The site on this SprT-like domain-containing protein from Pseudomonadota posed a problem of mixed chemistry. Its loops were rich in arginine and lysine, whose charges need water or a polar partner, yet beside them lay phenylalanine, valine and leucine side chains that favor burial. A nanobody (VHH) had to accommodate both kinds of surface at once.

Target sequence: MRKRTTDGRETPGPGGRLHLTPDCMENAYEYLRTTLPFRRMNLPHADNLVFRVMGARDRFGHFRGRIKTKPELNEIGVSIRVVKSTDLLMATMAHEMIHLYQHENGSCTRSSHNSEFERIAARVCRIHGFDRETF

Starting nanobody sequence: QVQLVESGGGLVQPGGSLRLSCAASGSISSFFIVGWYRQAPGEQRESVASMISDRDIEYADSVKGRFTISRDNAKNTVALQMNSLKPEDTAVYYCHAAKEHRGGLLSYWGQGTQVTVSS

Co-folded model of the target and the binder:
Amino acid sequence: MRKRTTDGRETPGPGGRLHLTPDCMENAYEYLRTTLPFRRMNLPHADNLVFRVMGARDRFGHFRGRIKTKPELNEIGVSIRVVKSTDLLMATMAHEMIHLYQHENGSCTRSSHNSEFERIAARVCRIHGFDRETF
Amino acid sequence: QVQLVESGGGLVQPGGSLRLSCAASGSISSFFIVGWYRQAPGEQRESVASMISDRDIEYADSVKGRFTISRDNAKNTVALQMNSLKPEDTAVYYCHAAKEHRGGLLSYWGQGTQVTVSS
Repeated sequence: MRKRTTDGRETPGPGGRLHLTPDCMENAYEYLRTTLPFRRMNLPHADNLVFRVMGARDRFGHFRGRIKTKPELNEIGVSIRVVKSTDLLMATMAHEMIHLYQHENGSCTRSSHNSEFERIAARVCRIHGFDRETF
Repeated sequence: QVQLVESGGGLVQPGGSLRLSCAASGSISSFFIVGWYRQAPGEQRESVASMISDRDIEYADSVKGRFTISRDNAKNTVALQMNSLKPEDTAVYYCHAAKEHRGGLLSYWGQGTQVTVSS
């Protein structure tokens, strides 16, 4: 039963929380990889990436493309501390997949959110219904 | 530009209670994270209590059952009710808020309010 106060104050109710696992991340990645716009971007299969659940409190996720000893692979991390819903997982994964794309194509710059990133992000948000302002 | 202002700190005896309040110049309901950190002299700043999205409240283990975070969107404030205070709770307490920005989080901090628990 949802609790209410009469003074206009709210306490968070008991709600479902995403149980974030590497498997959840892999499934999110593959869904996005096989739909537009990523479907046309030749991203690697999930089996060729490392998916890491992080404990960060100050970011949603990260991409690491400089792990270069064999058999090391590129890594996408998502924070279990702040990513508490499937909607956030999908948006976070899509964001990091743009970095993956730029790494694979050598189009990274000093600005991690360069004009190419912004163009792809706009398309991703339009197609998947993410909030462009927060993406 | 968001500004956060804490109030309610002070000197209190062990076992006492104190209520901290944080007023925001922007709408507090628009923040992804709101919370309280503390820093004792010579220590790292640590999270005390956080409300993360509308889905979760986290407390440091050392304060669970004694501290309660709450948010009042109508008054645009965040509060920390601190009960059963101990000398080890002595610290500067900081209001914290974080806003979603370009796939990341932008943090805003208050100036801090001193809490001293001493007989």

All structures, and every judgment of whether binding rose, fell or held, were computed rather than measured. Each variant was made from, and compared with, the best design up to that point, called the parent sequence. Substitutions always refer to the binder.

With E100Y, H101F and G104S in CDR3, the prediction was that the parent sequence would remain the better binder. Binder E100 had rested against target F60 and T134, while binder H101 and G104 only grazed the site. The variant traded a charge for aromatic bulk, but it could not be placed reliably on the target, so no contact explained the loss.

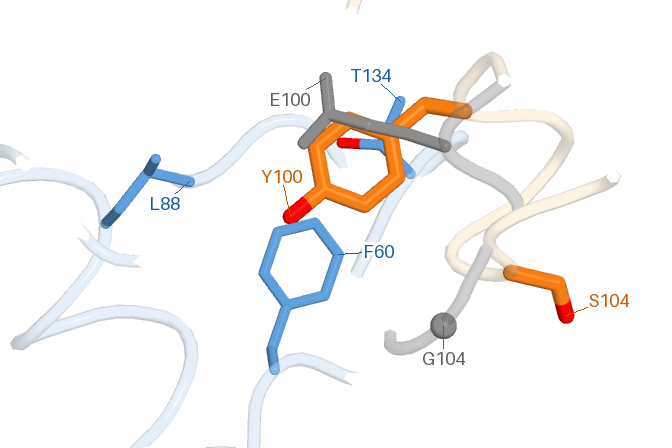
E100Y and G104S are overlaid on the parent's pose near target F60, L88 and T134, with old side chains gray, new ones orange and target residues blue. Dashes in these pictures mark polar contacts in a single prediction; the text goes by what most predictions agree on, which may be fewer bonds.

For the R55H, G104P and L105I variant, predicted binding deteriorated. In CDR2, R55 had hydrogen-bonded to the backbone of target G16 and lain against target K84 and S85. In CDR3, L105 had covered target D58 and F60. Proline and a β-branched isoleucine may have restricted the loop, although no dependable complex emerged to support that.

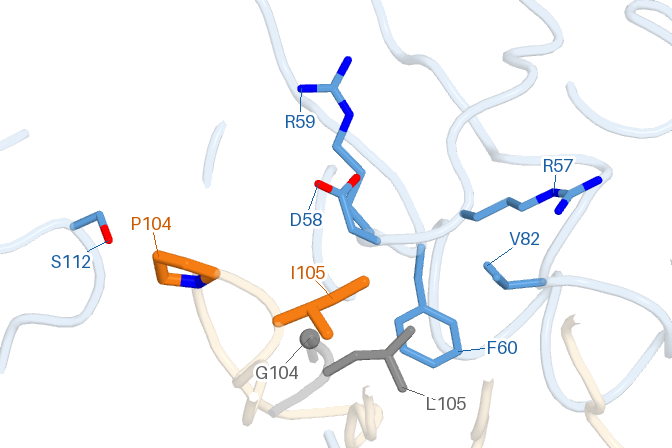
L105I and G104P are shown near target D58, R59 and F60.

The combination of R55H, G103L and L105M seemed, by computation, to hurt binding. Binder G103 had made backbone hydrogen bonds with target T134 and F135. Leucine can in principle keep such bonds, but its placement was uncertain, and the effect could not be separated from the changes at binder positions 55 and 105.

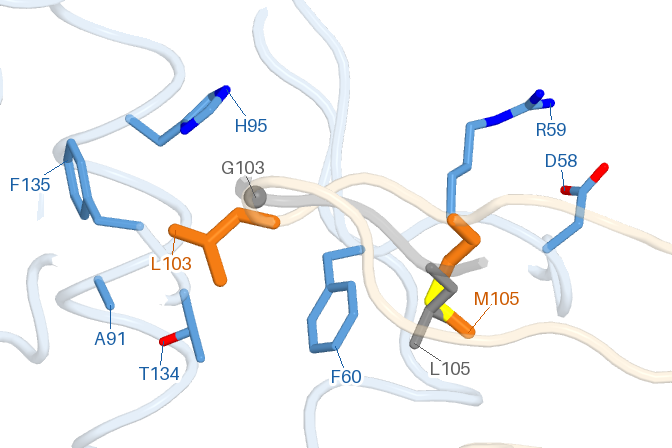
G103L and L105M appear with target D58, F60, H95, T134 and F135.

With I33V in CDR1 and G104P in CDR3, the parent sequence was expected to stay ahead. Binder I33 had only brushed target R57 and V82, and binder G104 had done the same at target F60. Little direct contact was at stake, so the lack of a credible binding mode may have reflected proline's constraint on the backbone.

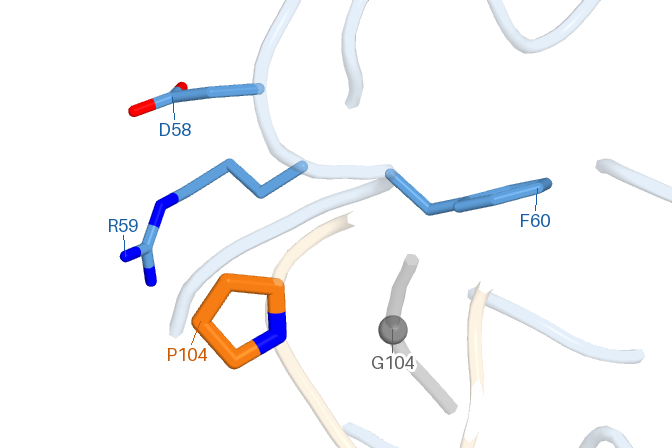
G104P is drawn beside target D58, R59 and F60.

For the I57M and L105Y variant, modelled binding weakened. I57 in CDR2 had leaned on target P12, and the tyrosine put a larger, flatter group where binder L105 had met target D58 and F60. A poorer fit was plausible, but neither new side chain could be located with confidence.

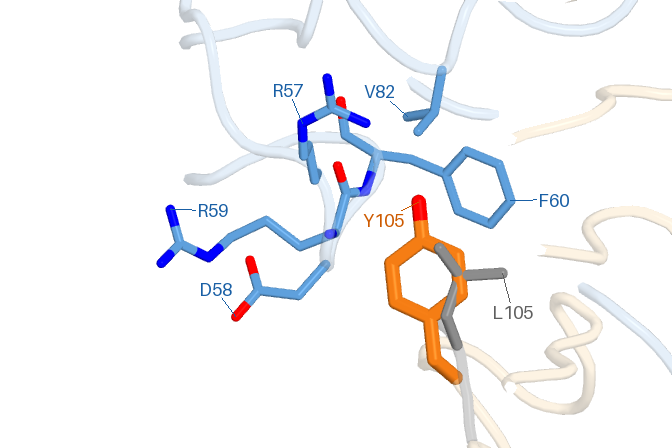
L105Y is superimposed on the parent's pose near target R57, D58 and F60.

The CDR2 substitutions S50K, M51W and D56Q appeared to harm predicted binding. Binder D56 had formed salt bridges with target R17 and K84, binder M51 had touched target P12, and binder S50 had sat just within reach of target R57. Placing lysine near that arginine may have caused repulsion, though the variant gave no trustworthy structure.

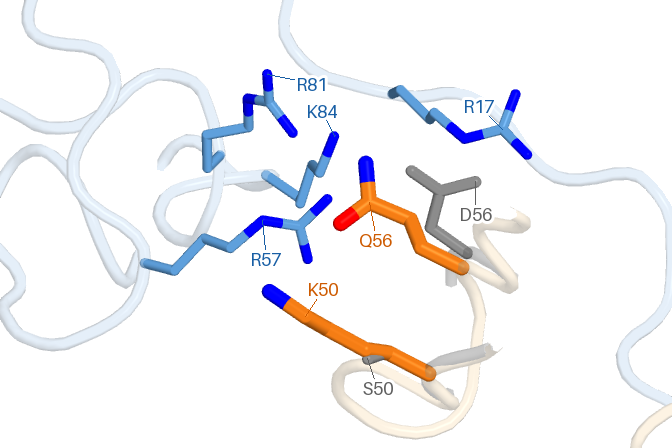
D56Q and S50K are laid onto the parent's pose among target R17, R57, R81 and K84.

Given S50Y and E58D, both in CDR2, the parent sequence was computed to be the stronger binder. Binder E58 had paired with the positive charges of target R57, R81 and K84. Aspartate keeps the charge but is shorter by a methylene, and tyrosine adds bulk near the same cluster. Lost reach or crowding could have contributed, but the bound arrangement was unresolved.

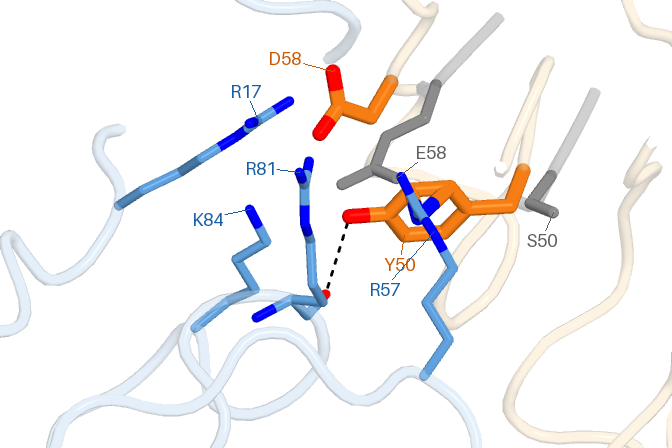
E58D and S50Y are shown with target R17, R57, R81 and K84.

For the D56S, R102Y and G104S variant, binding was predicted to decline. In CDR3, R102 had formed a salt bridge with target E118 and a backbone hydrogen bond with target T134, despite sitting near the like charge of target R132. The variant thus removed charged partners from both CDR2 and CDR3, and it found no convincing position on the target.

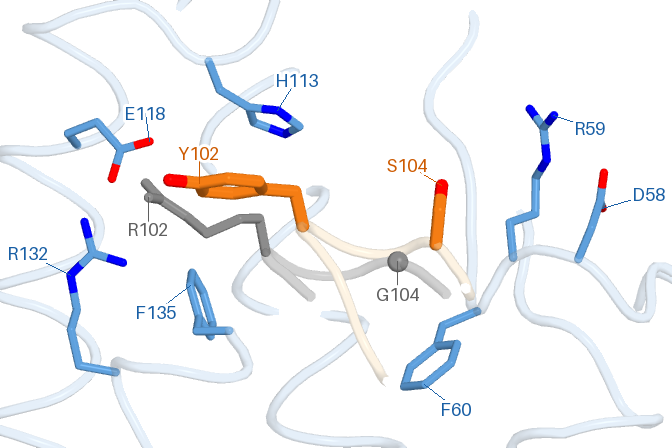
R102Y and G104S appear near target F60, H113, E118 and R132.

Pairing D56E with R102Y seemed to hurt computed binding. Binder position 56 stayed acidic this time, yet the complex was again poorly defined. The shared R102Y suggested that the salt bridge to target E118 mattered, although that substitution was never tested alone.

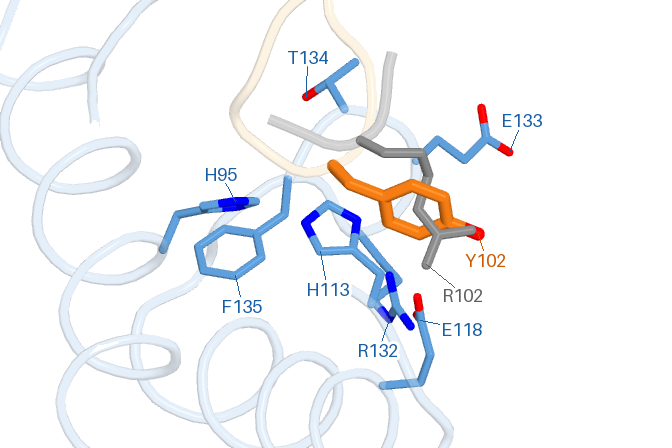
R102Y is drawn among target H113, E118, R132, T134 and F135.

With G104Q and L105S, the parent sequence was predicted to keep its advantage. Serine offers little of the nonpolar surface that binder L105 had laid against target D58 and F60, and glutamine allows less backbone freedom than glycine. Either might have been costly, but there was no reliable model to distinguish them.

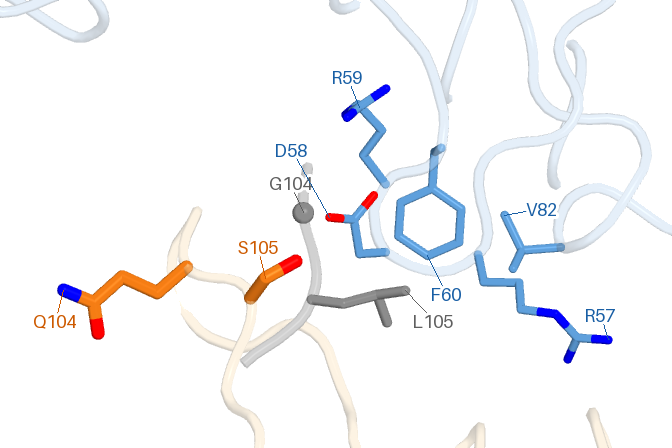
L105S and G104Q are overlaid on the parent's pose beside target D58, R59 and F60.

For the I33M, H101F and G103M variant, predicted binding improved. Where glycine had offered only backbone, binder M103 nestled among target F60, A91, T92, H95 and F135. It kept the backbone hydrogen bond to target T134, though not the one to F135. Binder M33 and F101 remained as peripheral as their predecessors, while the nanobody shifted and its R55 left target K84.

A flexible, nonpolar side chain filling a partly aromatic pocket was the likeliest explanation, but no variant isolated it. The earlier G103L had come with different companions, so it did not show that the pocket rejected leucine. All three substitutions were carried forward.

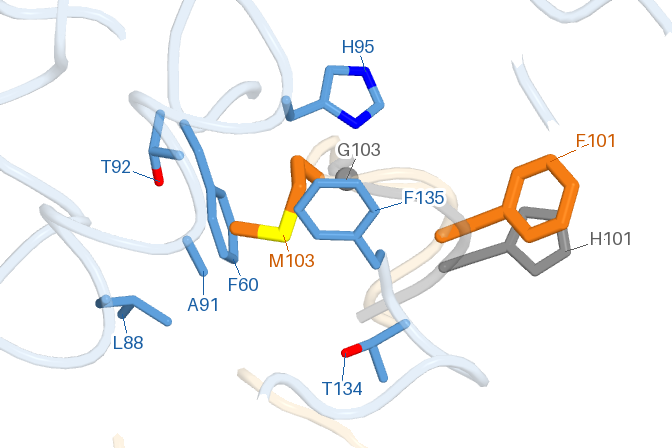
G103M and H101F are shown with target F60, A91, T92, H95, T134 and F135.

Adding A98G and G104S in CDR3 seemed to help modelled binding. Binder position 98 made no lasting target contact before or after, whereas S104 settled against target R59, which the glycine had only skimmed. Binder M103 gained a backbone hydrogen bond with target F60, and binder D56 gained close contact with target R17. The pair may have let the loop seat more snugly. G104S had also appeared in two weaker variants, so any benefit from it depended on context or had been outweighed there. This variant became the parent sequence.

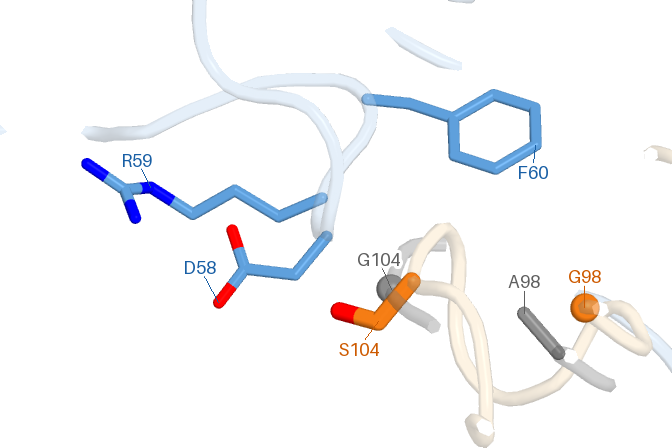
G104S and A98G appear with target D58, R59 and F60.

With R55S, D56S and E100Y, the parent sequence was predicted to be outperformed. Binder E100 had lain against target F60 and T134. Y100 instead lay against target R59 and F60 and hydrogen-bonded to the backbone of target R57, and a ring bearing a hydroxyl plausibly suited that mixed surface better than a carboxylate. The nanobody moved, bringing its M33 against target R57 and its Y37 and S50 into hydrogen bonds with that arginine.

In exchange, the new serines gave up binder R55's contact with target G15 and binder D56's salt bridges to target R17 and K84. Binder E58 also lost its bridge to target K84, and binder S47 and S104 no longer pressed on target R57 and R59, respectively. Those interactions were evidently dispensable in this arrangement. All three substitutions were kept, although E100Y and D56S had each belonged to a losing variant of the starting sequence.

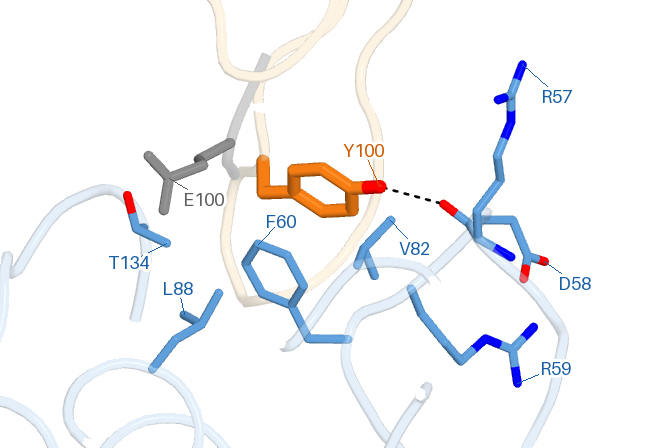
E100Y is drawn near target R57, R59, F60 and T134.

For the S55L, S56Q and Y100I variant, computed binding deteriorated. Binder L55 grazed target G15 and G16, and binder Q56 reached target K84. I100 touched target F60 and T134 but lacked the tyrosine's hydrogen bond and its contact with target R59. The nanobody shifted, restoring the bridge from its E58 to target K84, while its M33 and S50 lost their hold on target R57 and its I52 left target V82. Losing the tyrosine was a reasonable, unproven cause, and the parent sequence was retained.

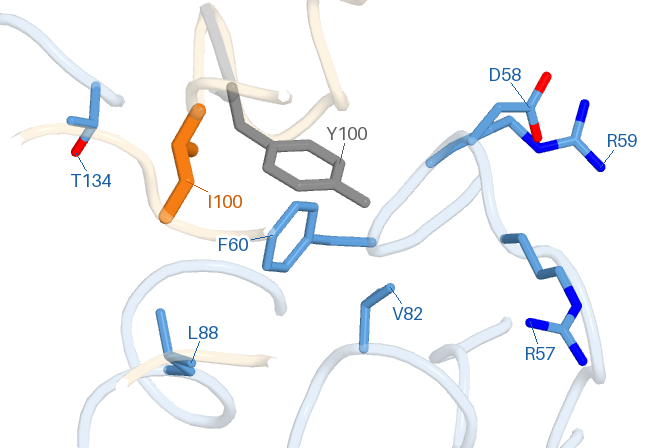
Y100I is shown with target R57, R59, F60, V82 and T134.

The CDR2 substitutions S53A, S55P and S56N seemed not to matter for predicted binding. The serines had made little or no contact. Binder A53 and P55 now brushed target G15 and R17, respectively, and binder N56 rested on target K84, while binder M33 slipped off target R57. This stretch appeared tolerant, which fitted the idea that position 100 drove the previous loss. The parent sequence was unchanged.

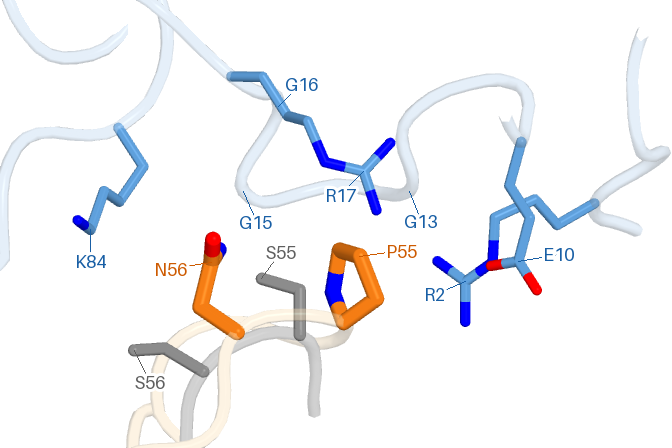
S55P and S56N appear near target G15, G16, R17 and K84.

The best design carried I33M, R55S, D56S, A98G, E100Y, H101F, G103M and G104S. It was predicted to bind far better than the starting nanobody, with a confidently modelled interface.

Final nanobody sequence: QVQLVESGGGLVQPGGSLRLSCAASGSISSFFMVGWYRQAPGEQRESVASMISDSSIEYADSVKGRFTISRDNAKNTVALQMNSLKPEDTAVYYCHAGKYFRMSLLSYWGQGTQVTVSS

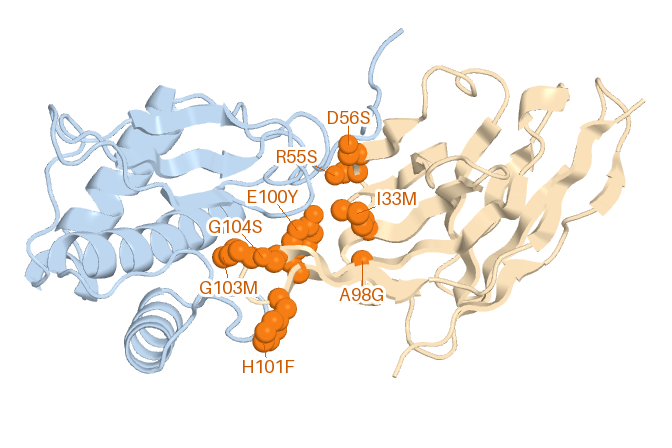
The whole final complex is shown with the target pale blue, the binder pale orange and the side chains that differ from the start as orange spheres.

The predictions favored a CDR3 that combined side-chain packing with backbone hydrogen bonds to the target's loops. That meant methionine at binder position 103 for the pocket around target F60, H95 and F135, tyrosine at 100 beside target R59 and F60, arginine at 102 for target E118, and leucine at 105 against target D58. Elsewhere, the aromatic binder F32 covered target F60, V82 and L88. Target R57 was met by hydrogen bonds from binder S50 and framework residues Y37 and S47, and by the charge of binder E58, which also paired with target R81. Binder positions 53, 55 and 56 tolerated neutral residues in the final arrangement.

Because every variant combined substitutions, the warnings remained tentative. The predictions argued against proline or glutamine at binder position 104, lysine or tyrosine at 50, shortening E58, and replacing R102, L105 or, once in place, Y100.